# Substitutions in a minibinder against ribonuclease P protein

The target is the ribonuclease P protein component from Pseudomonadota.

Target sequence: MGLHAYPKAARLTKTDEFSSVFALRPVRRSRHFVLYVRANGDRPARLGVVIGKKFAKRAVERNLIKRQCRELFRLRQPLLGGRDVLIRLQAKFPRQDVPTVAAFKRICREELAQLFEVATRPLSAPPAATPPQPTAGSTP

Starting binder sequence: SNVRDAHLKKEGDRIYLYFIMDGVRKRYRLYHEDDKWFFIADDGDIVYISADPVHFLMAMSGVGDDDYDVEVQ

Co-folded model of the target and the binder:
């Protein structure tokens, strides 16, 4: 099998090459979300939301997150010009923390409001020195 | 290498990664298996992509899959 004859270091080098093209770094994370911000020139702000379904299996939960992101983005859009904003869900909500939909919504709004406030900060500053949220078994 | 204009398109049940490399337009099917993202290059080599760039591309392209729900505004 030729598979084990292809060194992992060579594969990681190709992966790093593609990753470096995007120059993507987290700006801030909350308990359940990660914020990324990237300059987009002089274009209007754009919002992207990515929700891993393994972290929110019910469509009602994912729709609540999306709706809150849209509202927070719209309210702050005059301060977000020239940047692409990405919100990513990468952690489950333990059932004891979110016994109701109302609790889930409240926690999401609290965290997302903080992240969108961070997203309005000037782009010329270096990213905050907050550690990136690790994925299972690795950090970005 | 010179990689520009990278984006994703959903074509039927598959996701394709588009980009320009050294002035040449490339199109590869993007695979997602065991939390790894990759495509198979012209020479048959597997090229892995870190999750963060892929998630950014999904968001900016408005493309999700069975495992990811995506919204763009």
């Amino acid at each position: 099998m030729g598979l084990h004859a292809y060194p992992k270091a060579a594969r990681l080098t190709k992966t790093d090459e593609f990753s470096s093209v995007f120059a993507l770094r987290p700006v801030r994370r909350s308990r359940h979300f990660v914020l990324y911000v990237r300059a987009n020139g002089d274009r209007p702000a754009r919002l992207g939301v990515v929700i891993g379904k393994k972290f929110a299996k019910r469509a009602v939960e994912r729709n609540l997150i999306k709706r809150q992101c849209r509202e927070l983005f719209r309210l702050r859009q005059p301060l977000l010009g020239g940047r692409d904003v990405l919100i990513r869900l990468q952690a489950k909500f333990p059932r004891q923390d979110v016994p109701t939909v109302a609790a889930f919504k409240r926690i999401c709004r609290e965290e997302l409001a903080q992240l969108f406030e961070v997203a309005t900060r000037p782009l010329s500053a270096p990213p905050a020195a907050t550690p990136p949220q690790p994925t299972a078994g690795s950090t970005p | 290498s010179n990689v520009r204009d990278a984006h994703l398109k959903k074509e039927g049940d598959r996701i394709y990664l588009y980009f320009i490399m050294d002035g040449v337009r490339k199109r590869y099917r993007l695979y997602h298996e065991d939390d790894k993202w990759f495509f198979i290059a012209d020479d048959g080599d597997i090229v892995y992509i870190s999750a963060d760039p892929v998630h950014f591309l999904m968001a900016m392209s408005g493309v999700g899959d069975d495992d990811y729900d995506v919204e763009v505004q």

Every structure and outcome here is predicted, and none rests on a binding measurement.

1. Binder substitution V70→Y scores below the starting design, which remains the current lead. The valine sits in the binder's last strand and only grazes target V49, V50 and K66. The tyrosine variant cannot be placed reliably on the target, so its contacts are unknown, though the ring may be too bulky for this site.

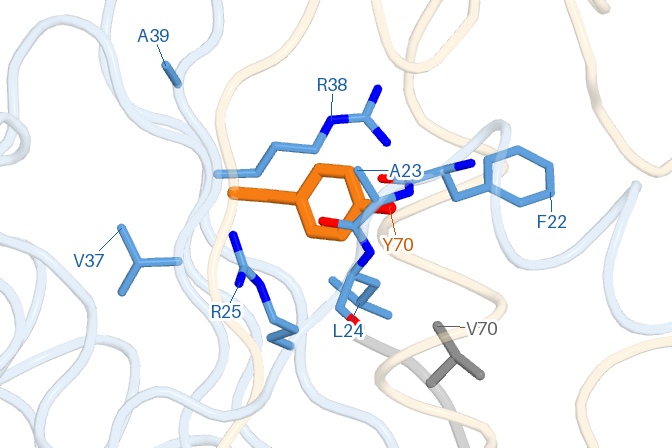
V70→Y overlaid on the earlier pose, with the old side chain gray, the new one orange and target residues, including F22, L24 and R38, blue. Throughout, dashed lines are the polar contacts of just the one model drawn; only those that persist from model to model count as bonds in the text.

2. A59→G, in the binder's helix, is predicted to improve binding greatly and gives the new lead. The alanine methyl rests against target G48, whereas glycine only brushes G48, V50 and L86. Binder Y48 and V70 gain contacts with target T15 and V50, respectively, while binder E71 loses its packing against V49. Removing the methyl probably lets the helix settle more comfortably onto the target's sheet.

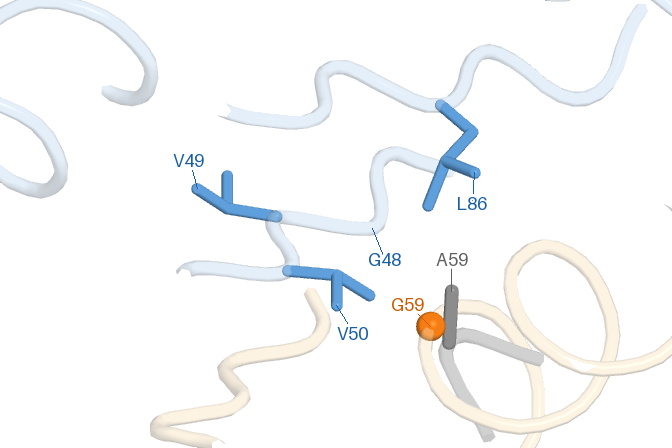
A59→G beside target G48, V49, V50 and L86.

3. With H55→F, the variant comes out ahead in the prediction and becomes the current lead. Both rings lie against target R88 from the binder's helix, and binder V47 gains a contact with target T15. The larger, less polar phenyl ring may be a better partner for the arginine's long chain and flat, charged tip.

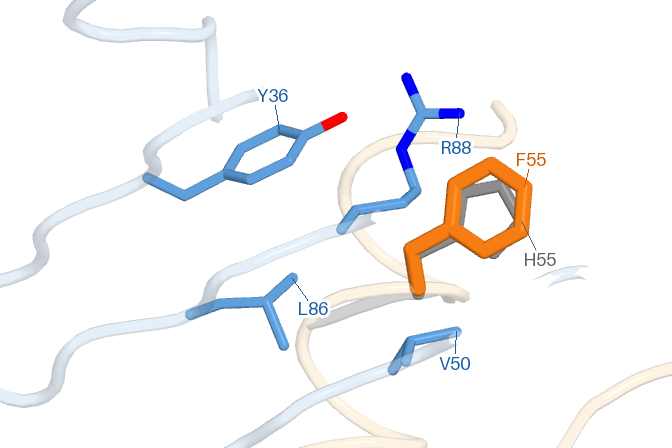
H55→F with target Y36, V50, L86 and R88.

4. N2→A/E71→D ranks about level with the current lead and is not kept. Either residue at binder loop position 2 makes only slight contact with target V21. In the last strand, aspartate preserves the backbone hydrogen bond to target V49, the contact with K66 and the salt bridge to R70, but loses the packing against R70. Charge may matter more here than length.

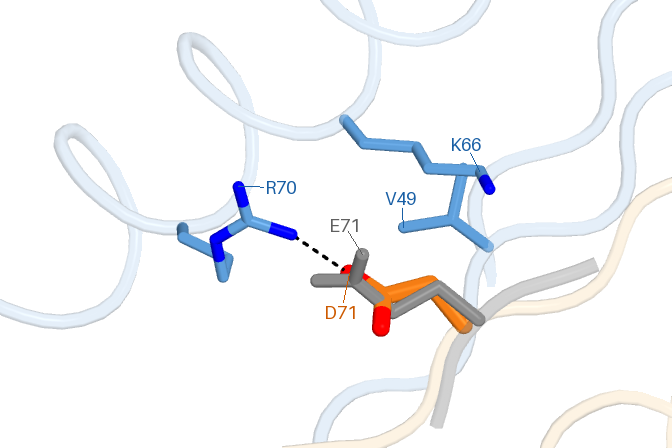
E71→D with target V49, K66 and R70.

5. D45→N leaves predicted binding essentially unchanged, and the lead stands. This binder strand residue trades a glancing contact with target R11 for equally faint ones with A10 and L12, so its charge seems to contribute little. Elsewhere, binder S50 gains a hydrogen bond to target S19, and binder V47 loses its contact with T15.

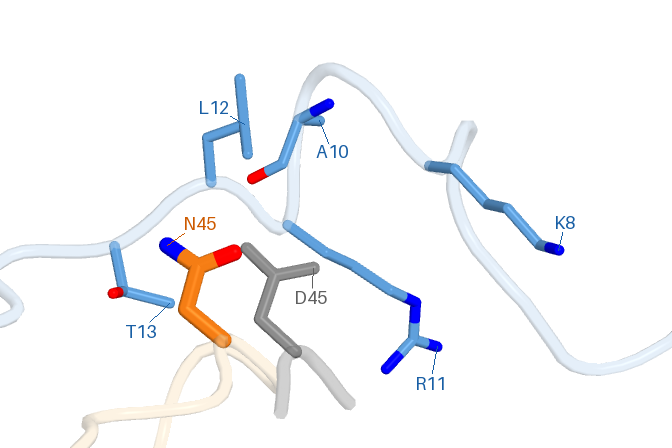
D45→N near target A10, R11 and L12.

6. The A41→M variant scores about the same as the current lead and is set aside. Alanine, in a binder strand, has no consistent target contact, and methionine only just reaches target K14. Binder V47 and L57 lose their contacts with target T15 and F22, at no evident net cost.

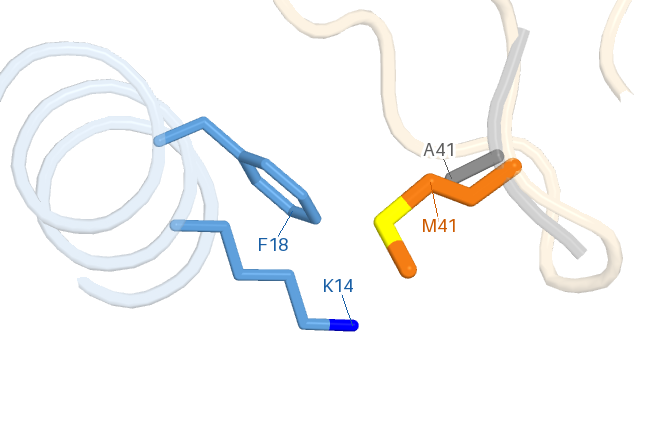
A41→M near target K14 and F18, with the earlier binder overlaid on the new pose.

7. P53→L makes no clear difference to the ranking, so the lead keeps proline. Near the start of the binder's helix, proline contacts target F22, while leucine reaches both F18 and F22. Binder L57 loses its own contact with F22, which may offset the gain.

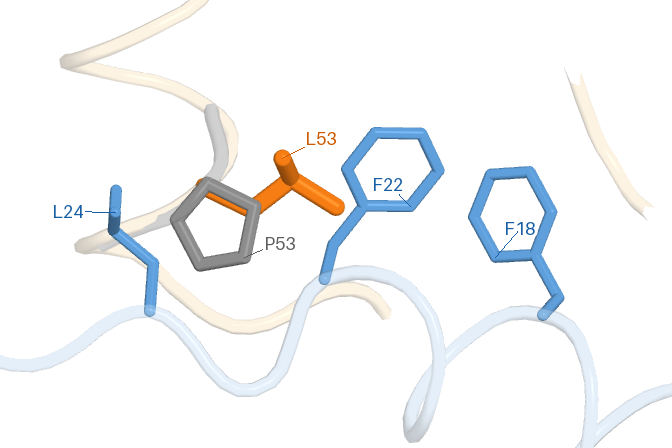
P53→L with target F18, F22 and L24.

8. M21→I/D69→I ranks lower than the current lead and is dropped. Binder strand position 21 loses a marginal contact with target E17. In the last strand, I69 retains the backbone hydrogen bond to target I51 and still lies against K53 and R62, but cannot form the aspartate's salt bridges to R62 and K66. That loss is the likelier cause, although neither substitution is tested alone.

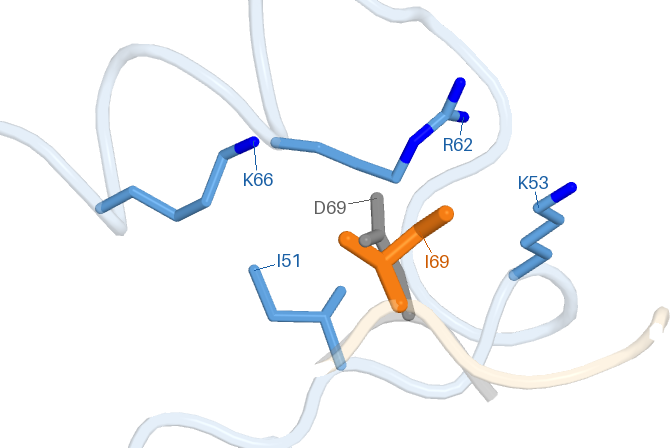
D69→I with target I51, K53, R62 and K66.

9. D69→R is predicted to impair binding severely and is not carried forward. Aspartate pairs with the backbone of target I51 and bridges to R62 and K66, whereas arginine holds no stable contact. The binder shifts, and its D66 loses a hydrogen bond to target K53. Repulsion from the target's basic cluster of K53, R62 and K66 is a plausible reason.

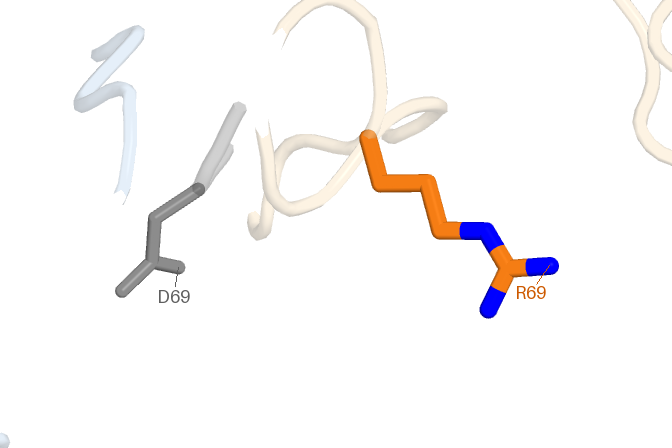
D69→R, with the earlier binder overlaid on the new pose and no target residue near enough to show.

10. The pair P53→A/G59→A comes out far behind in the prediction, leaving the lead unchanged. Binder A53 still contacts target F22, as proline does. A59 puts a methyl back against target G48, and binder V70 loses its contact with target V50. This mirrors variant 2 and points to position 59, though a contribution from position 53 cannot be excluded.

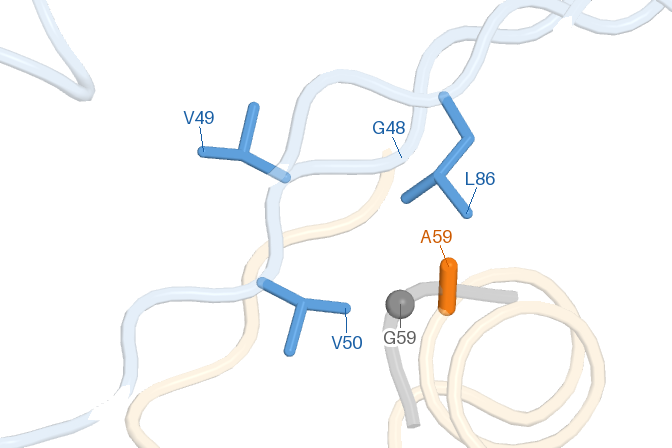
G59→A beside target G48, V49, V50 and L86.

11. F55→E scores far below the current lead and is discarded. Glutamate stays against target R88 and even adds a salt bridge to it, but the binder moves, and its D69 and V70 lose packing against target K53 and V50. Taken with variant 3, this suggests that the site favors a nonpolar ring over a complementary charge.

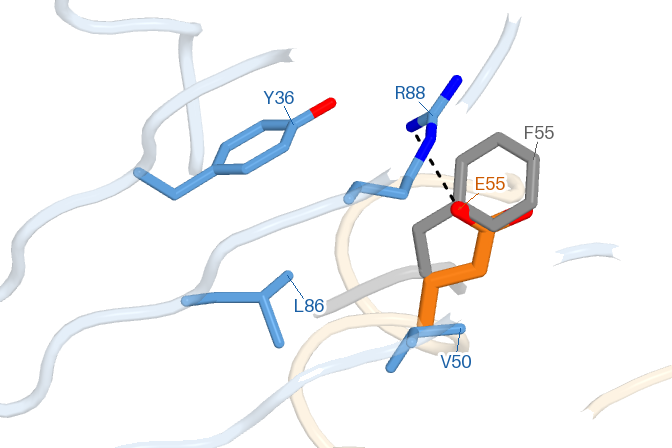
F55→E with target Y36, V50, L86 and R88.

12. Q73→M, at the binder's C terminus, roughly ties with the current lead and is not adopted. Both residues lie against target L47 and share a backbone hydrogen bond with it. Methionine contacts target R70 in place of F73, while binder E71 loses its packing against R70. The backbone bond, available to either residue, may be what counts most.

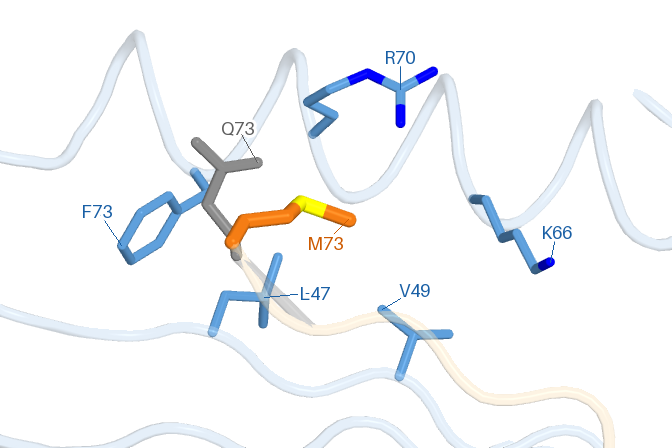
Q73→M with target L47, R70 and F73.

13. The D65→E/D67→F variant ranks far lower, and the lead keeps both aspartates. In this binder loop, D65 lightly touches target K53, and D67 forms a backbone hydrogen bond with it. Neither replacement maintains a target contact. The loop may depend on the aspartates for its shape or charge, but the two effects cannot be separated.

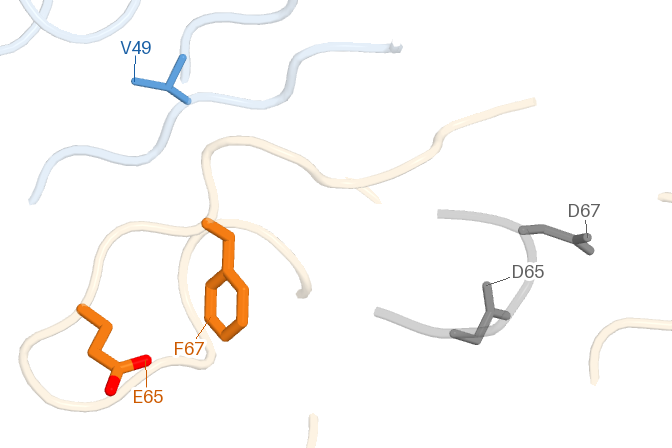
D65→E/D67→F and target V49, with the earlier binder overlaid on the new pose.

14. Together, P53→L/V72→L score above the current lead, and both are carried forward. Binder L53 again reaches target F18 as well as F22, while binder L57 loses its contact with F22. In the last strand, L72 skims target R46 in addition to the L47 and G48 that valine brushes. Since P53→L alone is neutral in variant 7, the gain appears to need V72→L, by itself or in combination. Such light contacts do not explain why.

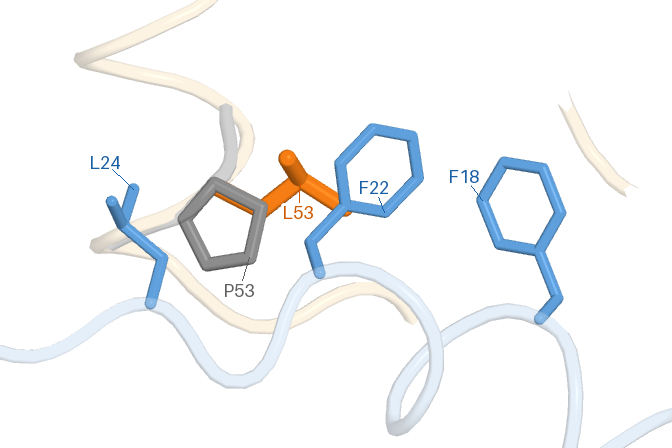
P53→L beside target F18, F22 and L24.

15. D45→N, now on the updated lead, again has little effect on predicted binding and is left out. Its faint contact moves from target R11 to K14. Binder L53 gains a contact with target S19, and binder D43 loses its salt bridge to target R11.

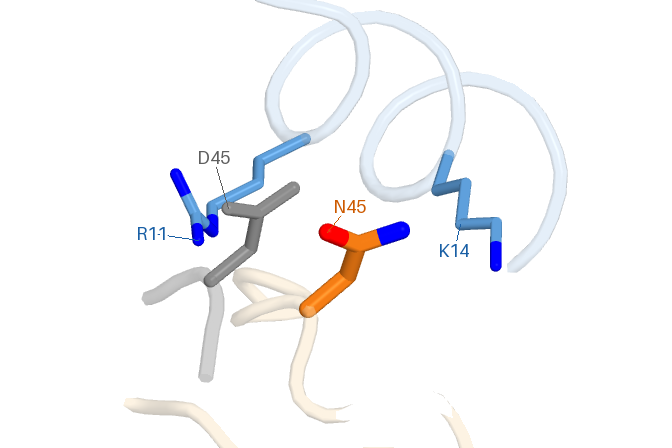
D45→N near target R11 and K14.

16. D43→E comes out about even with the current lead and is not retained. The aspartate, in a binder loop, forms a salt bridge to target R11, while glutamate finds no lasting partner. As in variant 15, this bridge appears dispensable.

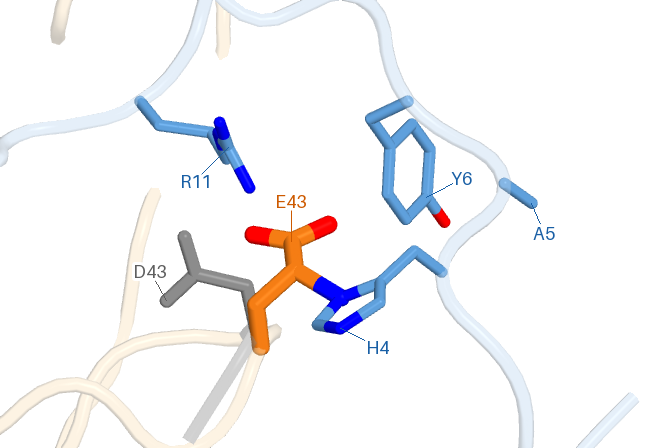
D43→E and target H4, A5, Y6 and R11, with the earlier binder overlaid on the new pose.

The best design overall is variant 14, which carries P53→L/H55→F/A59→G/V72→L. It ranks far higher than the starting design, and its interface is predicted with confidence.

Final binder sequence: SNVRDAHLKKEGDRIYLYFIMDGVRKRYRLYHEDDKWFFIADDGDIVYISADLVFFLMGMSGVGDDDYDVELQ

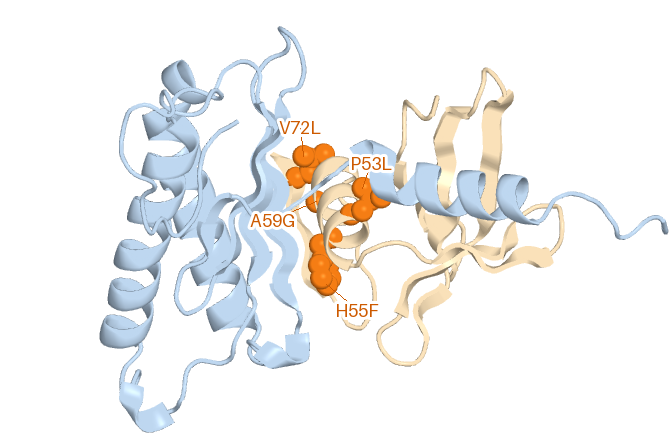
The final complex, with the target pale blue, the binder pale orange and side chains that differ from the start as orange spheres.

Against this target, the predictions favor a binder whose last strand and preceding loop pair with the target's backbone, joining binder positions 67, 69, 71 and 73 to target K53, I51, V49 and L47. Acidic side chains suit this stretch: aspartate at 69 for target R62 and K66, and either glutamate or aspartate at 71 for target R70. In the binder's helix, the preference is for glycine at 59, opposite target G48, and phenylalanine at 55, against target R88. Leucines at binder positions 53 and 72 are favored as a pair. Nonpolar binder residues, including V3, L17, F19 and L53, cover the target's F18 and F22 patch, though of these only position 53 is varied.

The predictions disfavor even a methyl at binder position 59, glutamate at 55, arginine at 69 and tyrosine at 70. The paired substitutions also argue against removing the charge at 69 or replacing both loop aspartates at 65 and 67. The changes tried at binder positions 2, 41, 43, 45 and 73 make little predicted difference.